Designing a minibinder against homocitrate synthase

The target was homocitrate synthase from Bacillota, possibly a single domain of it: MMNQRMSAMKKRKYIVDTTLRDGEQSPSISFTRQQKIAIASLLDNAGVSQIEIGIPSESAYEKETIYQIIKNKKNAKMAVWSRLSLSDLQHCIDCQPDIIHISIPVSGIQIHSNLHKDEDWILEQLFACLELLINYRMKNISIGFEDAFRSNDAFMYKIINILLDFNIRRIRLSDTVGTATPSLCRHKFERLSVSAKPQPKFGFHGHNDLGMALANTIESLKGSCDYADTTLLGIGERTGNCDFLQLIRIARPIFNFGVSIEKAEDIQKKFLQITRL

The starting binder had 68 residues: MTEADEPFLEFLEGFVRYLRKLKDKPTDSDISLARRMAPRLVRNAPPEMKEEVRRYVREVVAELERRR

Predicted starting complex, target first:
């Protein structure tokens, strides 16, 4: 009774599960189609807000698996992941998802050193993608800033202003190389909450390279972030991501995630049974 | 003007709105973006609008250049 009322008074935060996208990028993990369908169904019944189910451009086989998951969904919003590329975006559109997530490189290292491009080229690709989205009347778009914690803030704010003009209000900051710290995350989102008006809904995607994905996620949520990216068991590229069960267990006194600890434990148990991890 | 033209007009309006928010002093980079996008806008415009779009975008770029 008192616990239920206190839970209703806690600030609501949302989980985006990325097990089927980032989690599968772990070197020792490869899910079969049947495992992906079972995991998606398990998460769909979990009370998570959003499930990022894969990258449609990766292969025709993966695209078909994603399409089957989307068509059988019941509860959660199903998201697909795209690079900042018309070709990738078209594959995402073909899947008829609830949400398309488009990842934009925003650090000088990624733009100049890895892609051999500049900020103007990134903006040109962004406008090209926005035009395609409008042509298909796609409404639920999430934009990710890849390597956001090594980026030029002025460039990110320029992109945010473009997005708001096009009525795109879901923005994820990713610690792509896993080097963010809790205080940096807290301050980054606090500055965004003051500077970006009208305020978009922010998300945080952490990696555990310094062992801080959980702490960074909690401090981001305190700072103004609305969405937390997690994976089951914290699996993911390199050292992994924020652990779904551990986030709920540790931060439940502060935030209402809409998933009970008992449910989260059951989901982890069933995931281990499905995958034999 | 048809409902089929609406998405193009929506995008064009959004893009030009972004450029015009550069009210004080557009940079060389801002002008370069407008020039790089111009042929795409004309190419994607409905056939009956291509000349009007070409003219309009040329005027927007000229406006930005005058303000630099």
């Amino acid at each position: 009774m008192m616990n239920q009322r206190m839970s209703a008074m806690k600030k609501r935060k949302y989980i985006v599960d990325t097990t089927l996208r980032d989690g599968e990028q772990s070197p020792s993990i490869s899910f079969t189609r049947q495992q992906k369908i079972a995991i998606a169904s398990l998460l769909d019944n979990a009370g998570v807000s959003q499930i990022e189910i894969g990258i449609p451009s990766e292969s025709a086989y993966e695209k078909e698996t994603i399409y089957q998951i989307i068509k059988n969904k019941k509860n959660a919003k199903m998201a697909v992941w795209s690079r900042l590329s018309l070709s990738d975006l078209q594959h995402c559109i073909d899947c008829q998802p609830d949400i398309i997530h488009i990842s934009i490189p925003v650090s000088g290292i990624q733009i100049h050193s890895n892609l051999h491009k500049d900020e103007d080229w990134i903006l040109e690709q962004l406008f090209a993608c926005l035009e395609l989205l409008i042509n298909y009347r796609m409404k639920n778009i999430s934009i990710g800033f890849e390597d956001a914690f090594r980026s030029n803030d002025a460039f990110m704010y320029k992109i945010i202003n473009i997005l708001l003009d096009f009525n795109i209000r879901r923005i994820r900051l990713s610690d792509t190389v896993g080097t963010a710290t809790p205080s940096l995350c807290r301050h980054k989102f606090e500055r965004l909450s003051v500077s970006a008006k009208p305020q978009p809904k922010f998300g945080f995607h952490g990696h555990n390279d310094l062992g801080m994905a959980l702490a960074n996620t909690i401090e981001s949520l305190k700072g103004s972030c609305d969405y937390a990216d997690t994976t089951l068991l914290g699996i993911g590229e390199r050292t992994g991501n924020c652990d779904f069960l551990q986030l709920i267990r540790i931060a439940r006194p502060i935030f209402n995630f809409g998933v009970s600890i008992e449910k989260a434990e059951d989901i982890q148990k069933k995931f281990l049974q499905i995958t034999r991890l | 003007m048809t409902e089929a033209d609406e998405p193009f007009l929506e995008f064009l309006e959004g893009f030009v709105r972004y450029l015009r928010k550069l009210k004080d002093k557009p940079t060389d980079s801002d002008i370069s973006l407008a020039r790089r996008m111009a042929p795409r806008l004309v190419r994607n415009a409905p056939p009956e609008m291509k000349e009007e779009v070409r003219r309009y975008v040329r005027e927007v770029v000229a406006e930005l250049e005058r303000r630099r």

The site was mostly helical. Target Phe127, Ile134, Ile162 and Phe166 formed a hydrophobic patch, bordered by acidic Asp120, Glu124, Glu131 and Asp165 and by basic Lys158 and Arg137. The binder covered it with two helices. All structures and binding effects described here were computed, and none was measured. Each candidate was made from the incumbent, the best design so far, and compared with it.

The first candidate, F11W+D30N, was predicted to be very harmful, and the model could not place it reliably. Binder Phe11 in helix 1 had nestled among target Phe127, Ile134 and Phe166, while Asp30 in helix 2 had paired with target Lys158. A larger ring may have crowded the patch, and an amide cannot form a salt bridge, but the two effects were not separated.

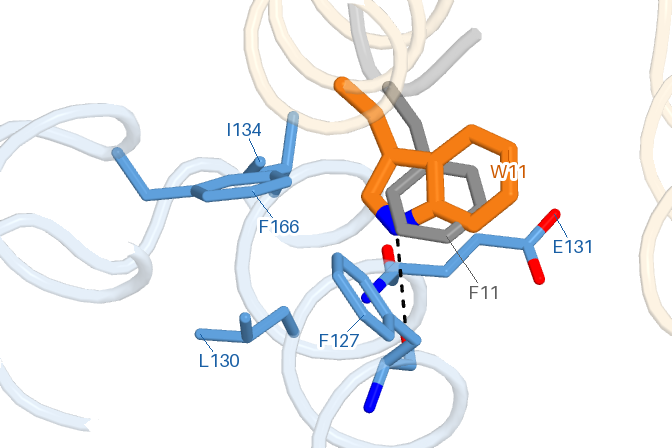
F11W, with the old side chain gray, the new one orange, and target residues including Phe127, Ile134 and Phe166 blue. In every panel, a dashed line is a polar contact in that particular model; the text follows the consensus of the predictions, so the two can differ.

With R36I, computed binding went down. Arg36 in helix 2 had lain against target Glu124 and formed a salt bridge with it. The candidate had no dependable placement, plausibly because a short hydrocarbon offers little to an acidic surface.

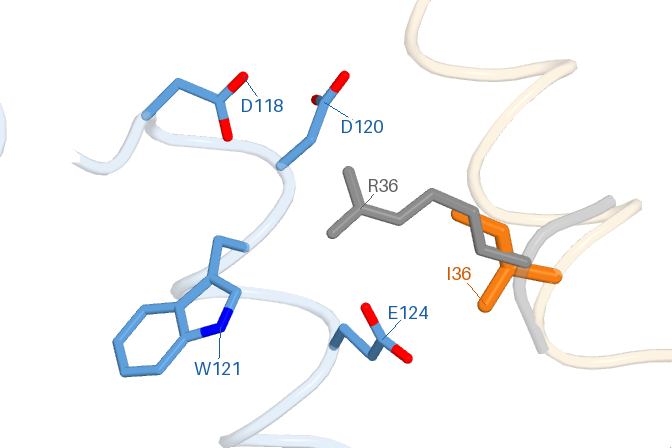
R36I beside target Asp118, Asp120, Trp121 and Glu124.

R40K was predicted to be harmless but no help, so the starting design stayed. Arg40 in helix 2 had touched target Ala128 and paired with Glu131, whereas lysine made no lasting contact. A new salt bridge from binder Arg36 to target Asp120 may have compensated.

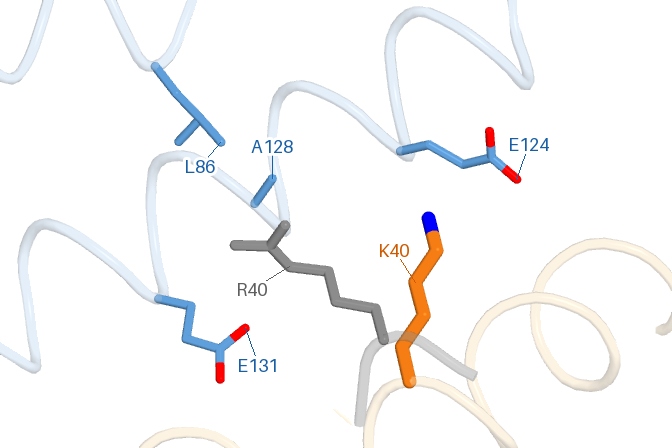
R40K near target Glu124, Ala128 and Glu131.

E3R+S29A was more likely to bind, by the model, and became the incumbent. Binder position 3 lost a faint contact with target Arg137. In helix 2, Ala29 only grazed target Asp120, to which serine had hydrogen bonded, while Arg36 gained a salt bridge with target Asp118. These contacts did not clearly explain the gain, and neither edit was tested alone.

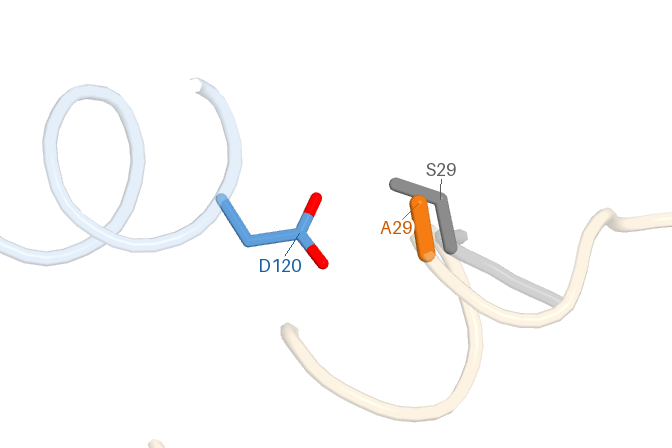
S29A beside target Asp120.

Computed binding went up with K23P, which was carried forward. Neither residue at this binder loop position held a contact with the target. Proline restricts the backbone and may have steadied the loop between the two binding helices.

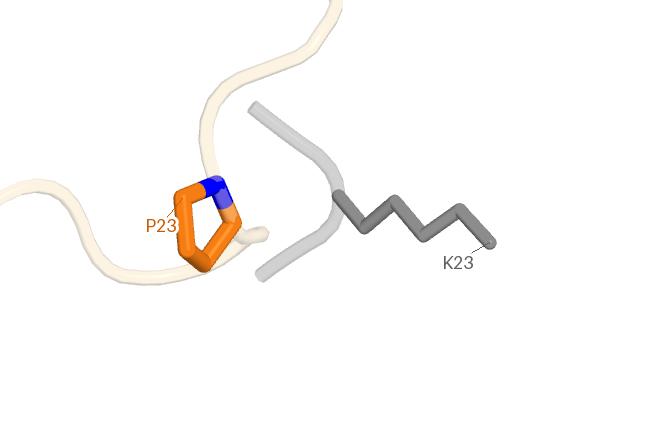
K23P, with no target residue near enough to draw.

D30A sent computed binding far down. Alanine removed the binder's salt bridge to target Lys158 and supplied no contact in return, and several polar contacts shifted elsewhere. Both replacements of Asp30 had now accompanied large losses, suggesting that its negative charge mattered.

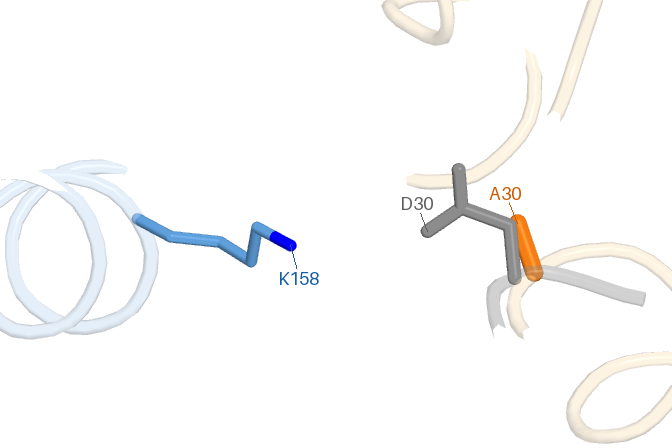
D30A opposite target Lys158.

E10F was predicted to be helpful and joined the incumbent. Glu10 in helix 1 had touched target Ile134 and paired with Arg137; phenylalanine kept only the Ile134 contact. Elsewhere, binder Arg17 gained a salt bridge to target Asp165, and the Asp5 backbone a hydrogen bond to target Arg137. A ring probably suited this hydrophobic edge better than a carboxylate did.

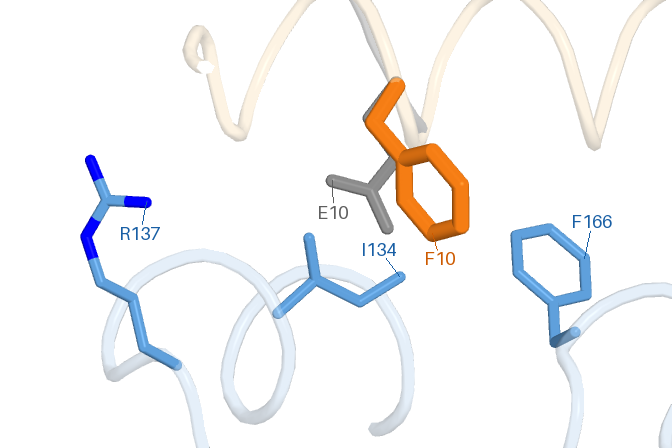
E10F among target Ile134, Arg137 and Phe166.

G14I+R40W was far less likely to bind, by the model, and yielded no convincing complex. Gly14 in helix 1 had skimmed target Asp165 and Phe166, perhaps leaving no room for isoleucine. Tryptophan could not reproduce the salt bridge from Arg40 to target Glu131. Since R40K had lost that bridge harmlessly, added bulk at either position seemed the likelier cause.

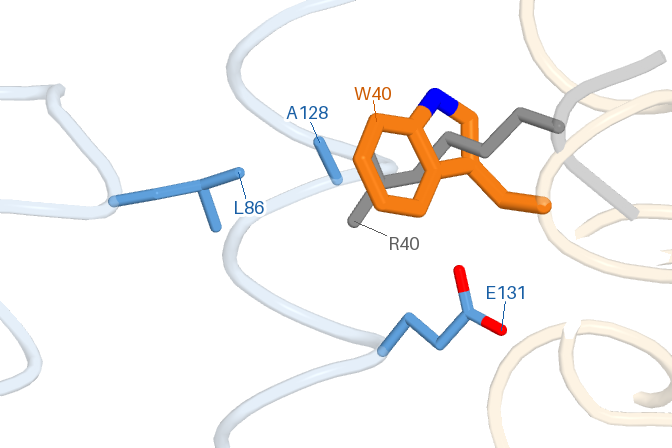
R40W, overlaid on the earlier design's placement, near target Leu86, Ala128 and Glu131.

F15L left computed binding about level and was not kept. Like Phe15 in helix 1, leucine rested against target Phe127, although some other contacts disappeared, including the salt bridge from binder Lys21 to target Asp165. An aromatic ring was apparently not essential here.

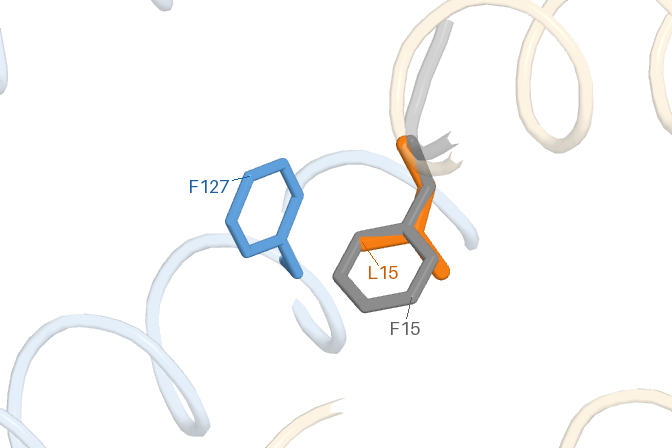
F15L against target Phe127.

F15R, at the same position, was predicted to be very harmful. The incumbent's ring had met target Phe127, but with arginine no reliable complex emerged. Given the tolerance for leucine, the likely problem was burying a charge against a hydrophobic surface.

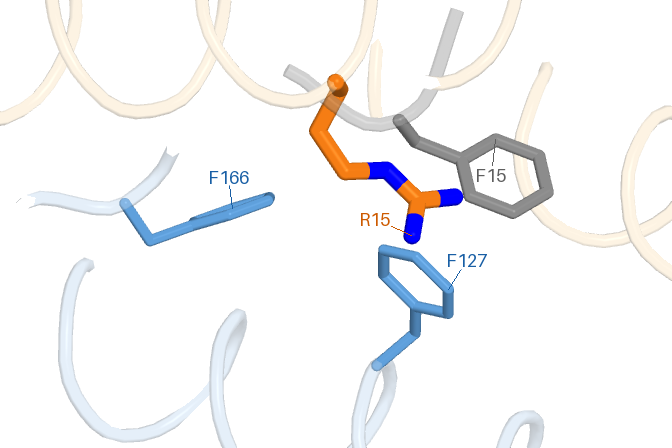
F15R near target Phe127 and Phe166.

With F10I+L33F+R36Q, computed binding went down steeply. Binder Ile10 still touched target Ile134. In helix 2, Phe33 retained leucine's contacts with target Leu123, Glu124 and Phe127 and added Asp120. Gln36 offered a hydrogen bond to target Glu124 where arginine had bridged both Asp120 and Glu124. Lost charge pairing would agree with R36I, though any of the edits could have contributed.

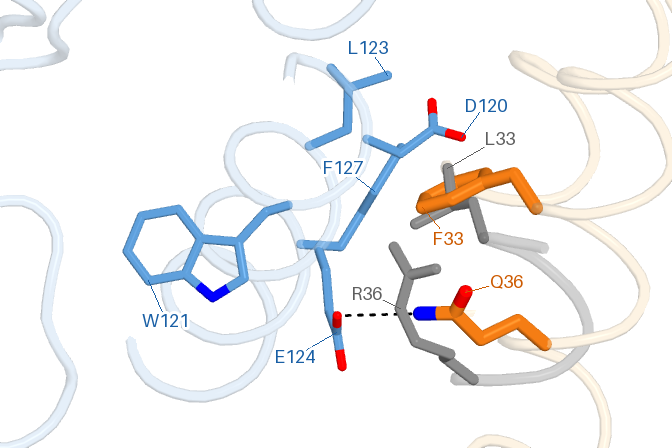
L33F+R36Q facing target Asp120, Leu123, Glu124 and Phe127.

P7N+K21N+R68Q was predicted to be helpful, and all three edits were retained. Pro7 in helix 1 had leaned on target Ile134 and Arg137. Asparagine hydrogen bonded to Arg137 and the Ile134 backbone and also touched target Asn135, while binder Glu6 gained a salt bridge to Arg137. Binder Asn21 gave up the bridge to target Asp165, and position 68 stayed off the interface. The new polar network was a plausible source of the gain, but P7N was not isolated.

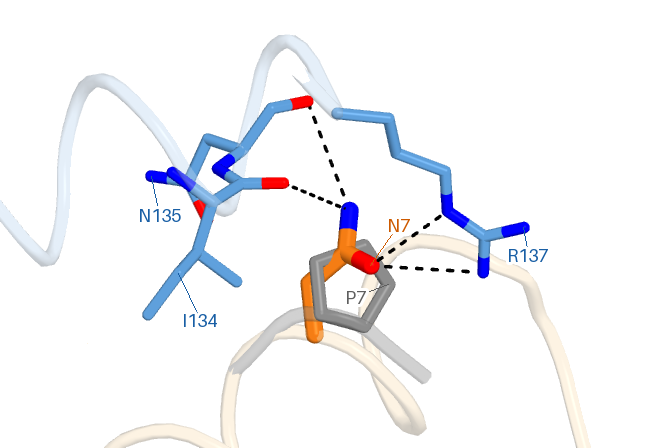
P7N beside target Ile134, Asn135 and Arg137.

L33V+M37Q+N44K made binding much less likely, by the model, which found no trustworthy arrangement. Along helix 2, Leu33 had covered target Leu123 and Glu124, Met37 had met target Glu124 and Phe127, and Asn44 had hydrogen bonded to target Glu131. Changing size, polarity and charge together probably spoiled the fit of this face.

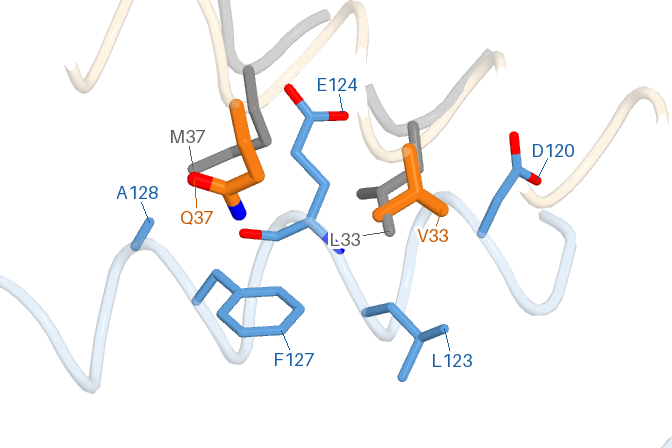
L33V+M37Q, overlaid on the earlier design's placement, near target Leu123, Glu124 and Phe127.

For G14S+L33V, computed binding went far down. Binder Ser14 reached further than glycine, hydrogen bonding to the backbone of target Asp165 and touching Phe166. Val33 met target Asp120, Leu123 and Phe127, but both it and Met37 lost contact with target Glu124. The helices may have seated less well, although the contacts did not settle which edit was responsible.

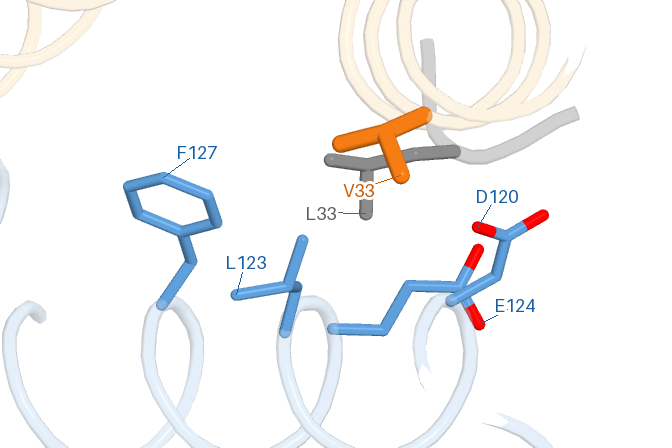
L33V among target Asp120, Leu123, Glu124 and Phe127.

F15W+R40K was predicted to be harmful. Binder Trp15 kept the contact with target Phe127, while Lys40 lost the bridge to target Glu131 and merely brushed Glu124. Several helix 2 contacts with target Asp120 also vanished. The larger ring was a reasonable suspect, though R40K had been neutral only in an earlier design.

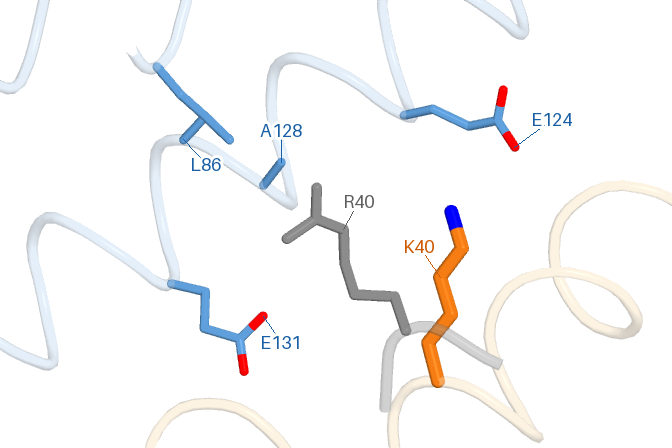
R40K with target Leu86, Glu124, Ala128 and Glu131.

By the model, F11L+Y18W was far less likely to bind, and its position on the target was uncertain. Binder Phe11 had filled the middle of the hydrophobic patch, and Tyr18, further along helix 1, had spanned target Phe127, Lys158 and Ile162. Shrinking one may have left a gap, and enlarging the other may have caused crowding.

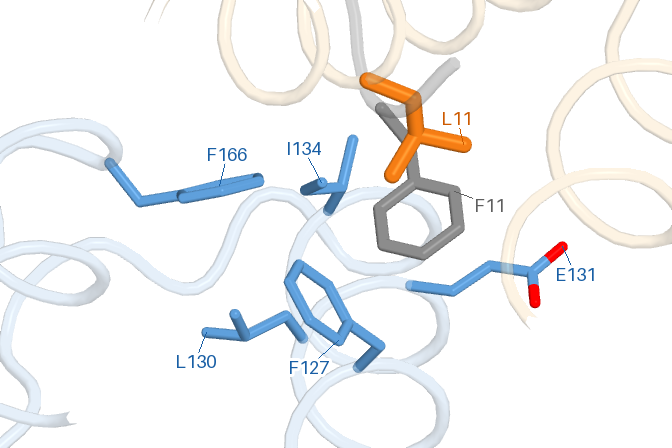
F11L amid target Phe127, Leu130, Glu131, Ile134 and Phe166.

F10E, which restored the starting residue, was predicted to be very harmful. Binder Phe10 had by now touched both target Ile134 and Phe166. Glutamate reached only Ile134 and did not recover its old bridge to Arg137, and binder Asn7 lost its hydrogen bond to the Ile134 backbone. This reversal supported the inference that position 10 favored a hydrophobic ring.

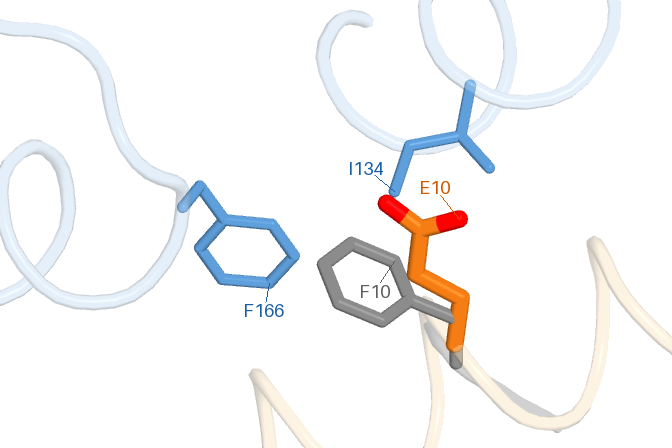
F10E beside target Ile134 and Phe166.

The best design carried E3R+P7N+E10F+K21N+K23P+S29A+R68Q and was, by the model, far more likely to bind than the start. Its sequence was: MTRADENFLFFLEGFVRYLRNLPDKPTDADISLARRMAPRLVRNAPPEMKEEVRRYVREVVAELERRQ

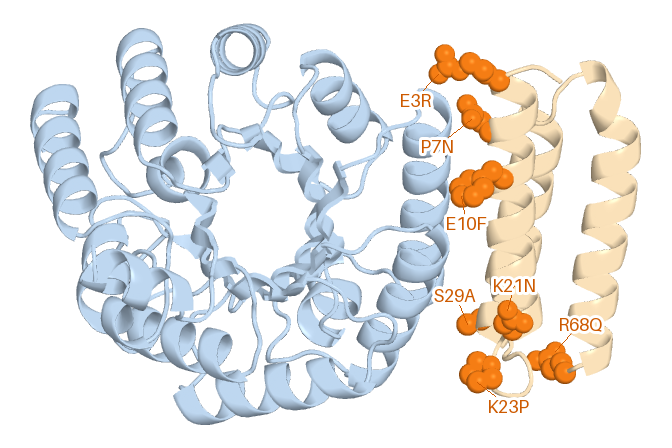
The final complex, with the target pale blue, the binder pale orange and side chains that differ from the start as orange spheres.

The predictions favored a closely fitted hydrophobic center: binder Phe10 and Phe11 over target Ile134 and Phe166, phenylalanine or leucine at position 15 against target Phe127, and Tyr18, Leu33 and Met37 alongside. Of these, only positions 10 and 15 were tested singly. At the rim they favored an acid at binder position 30 for target Lys158, arginine at 36 for target Asp120 and Glu124, and probably asparagine at 7 for hydrogen bonding near target Arg137. Proline was preferred at loop position 23, while the salt bridges from binder positions 21 and 40 appeared dispensable. The predictions argued against glutamate at 10, arginine at 15 and removing the charge at 30 or 36. Less certainly, because the edits came in combinations, they also disfavored enlarging binder Gly14, resizing Phe11 or Leu33, and introducing tryptophan at 15, 18 or 40.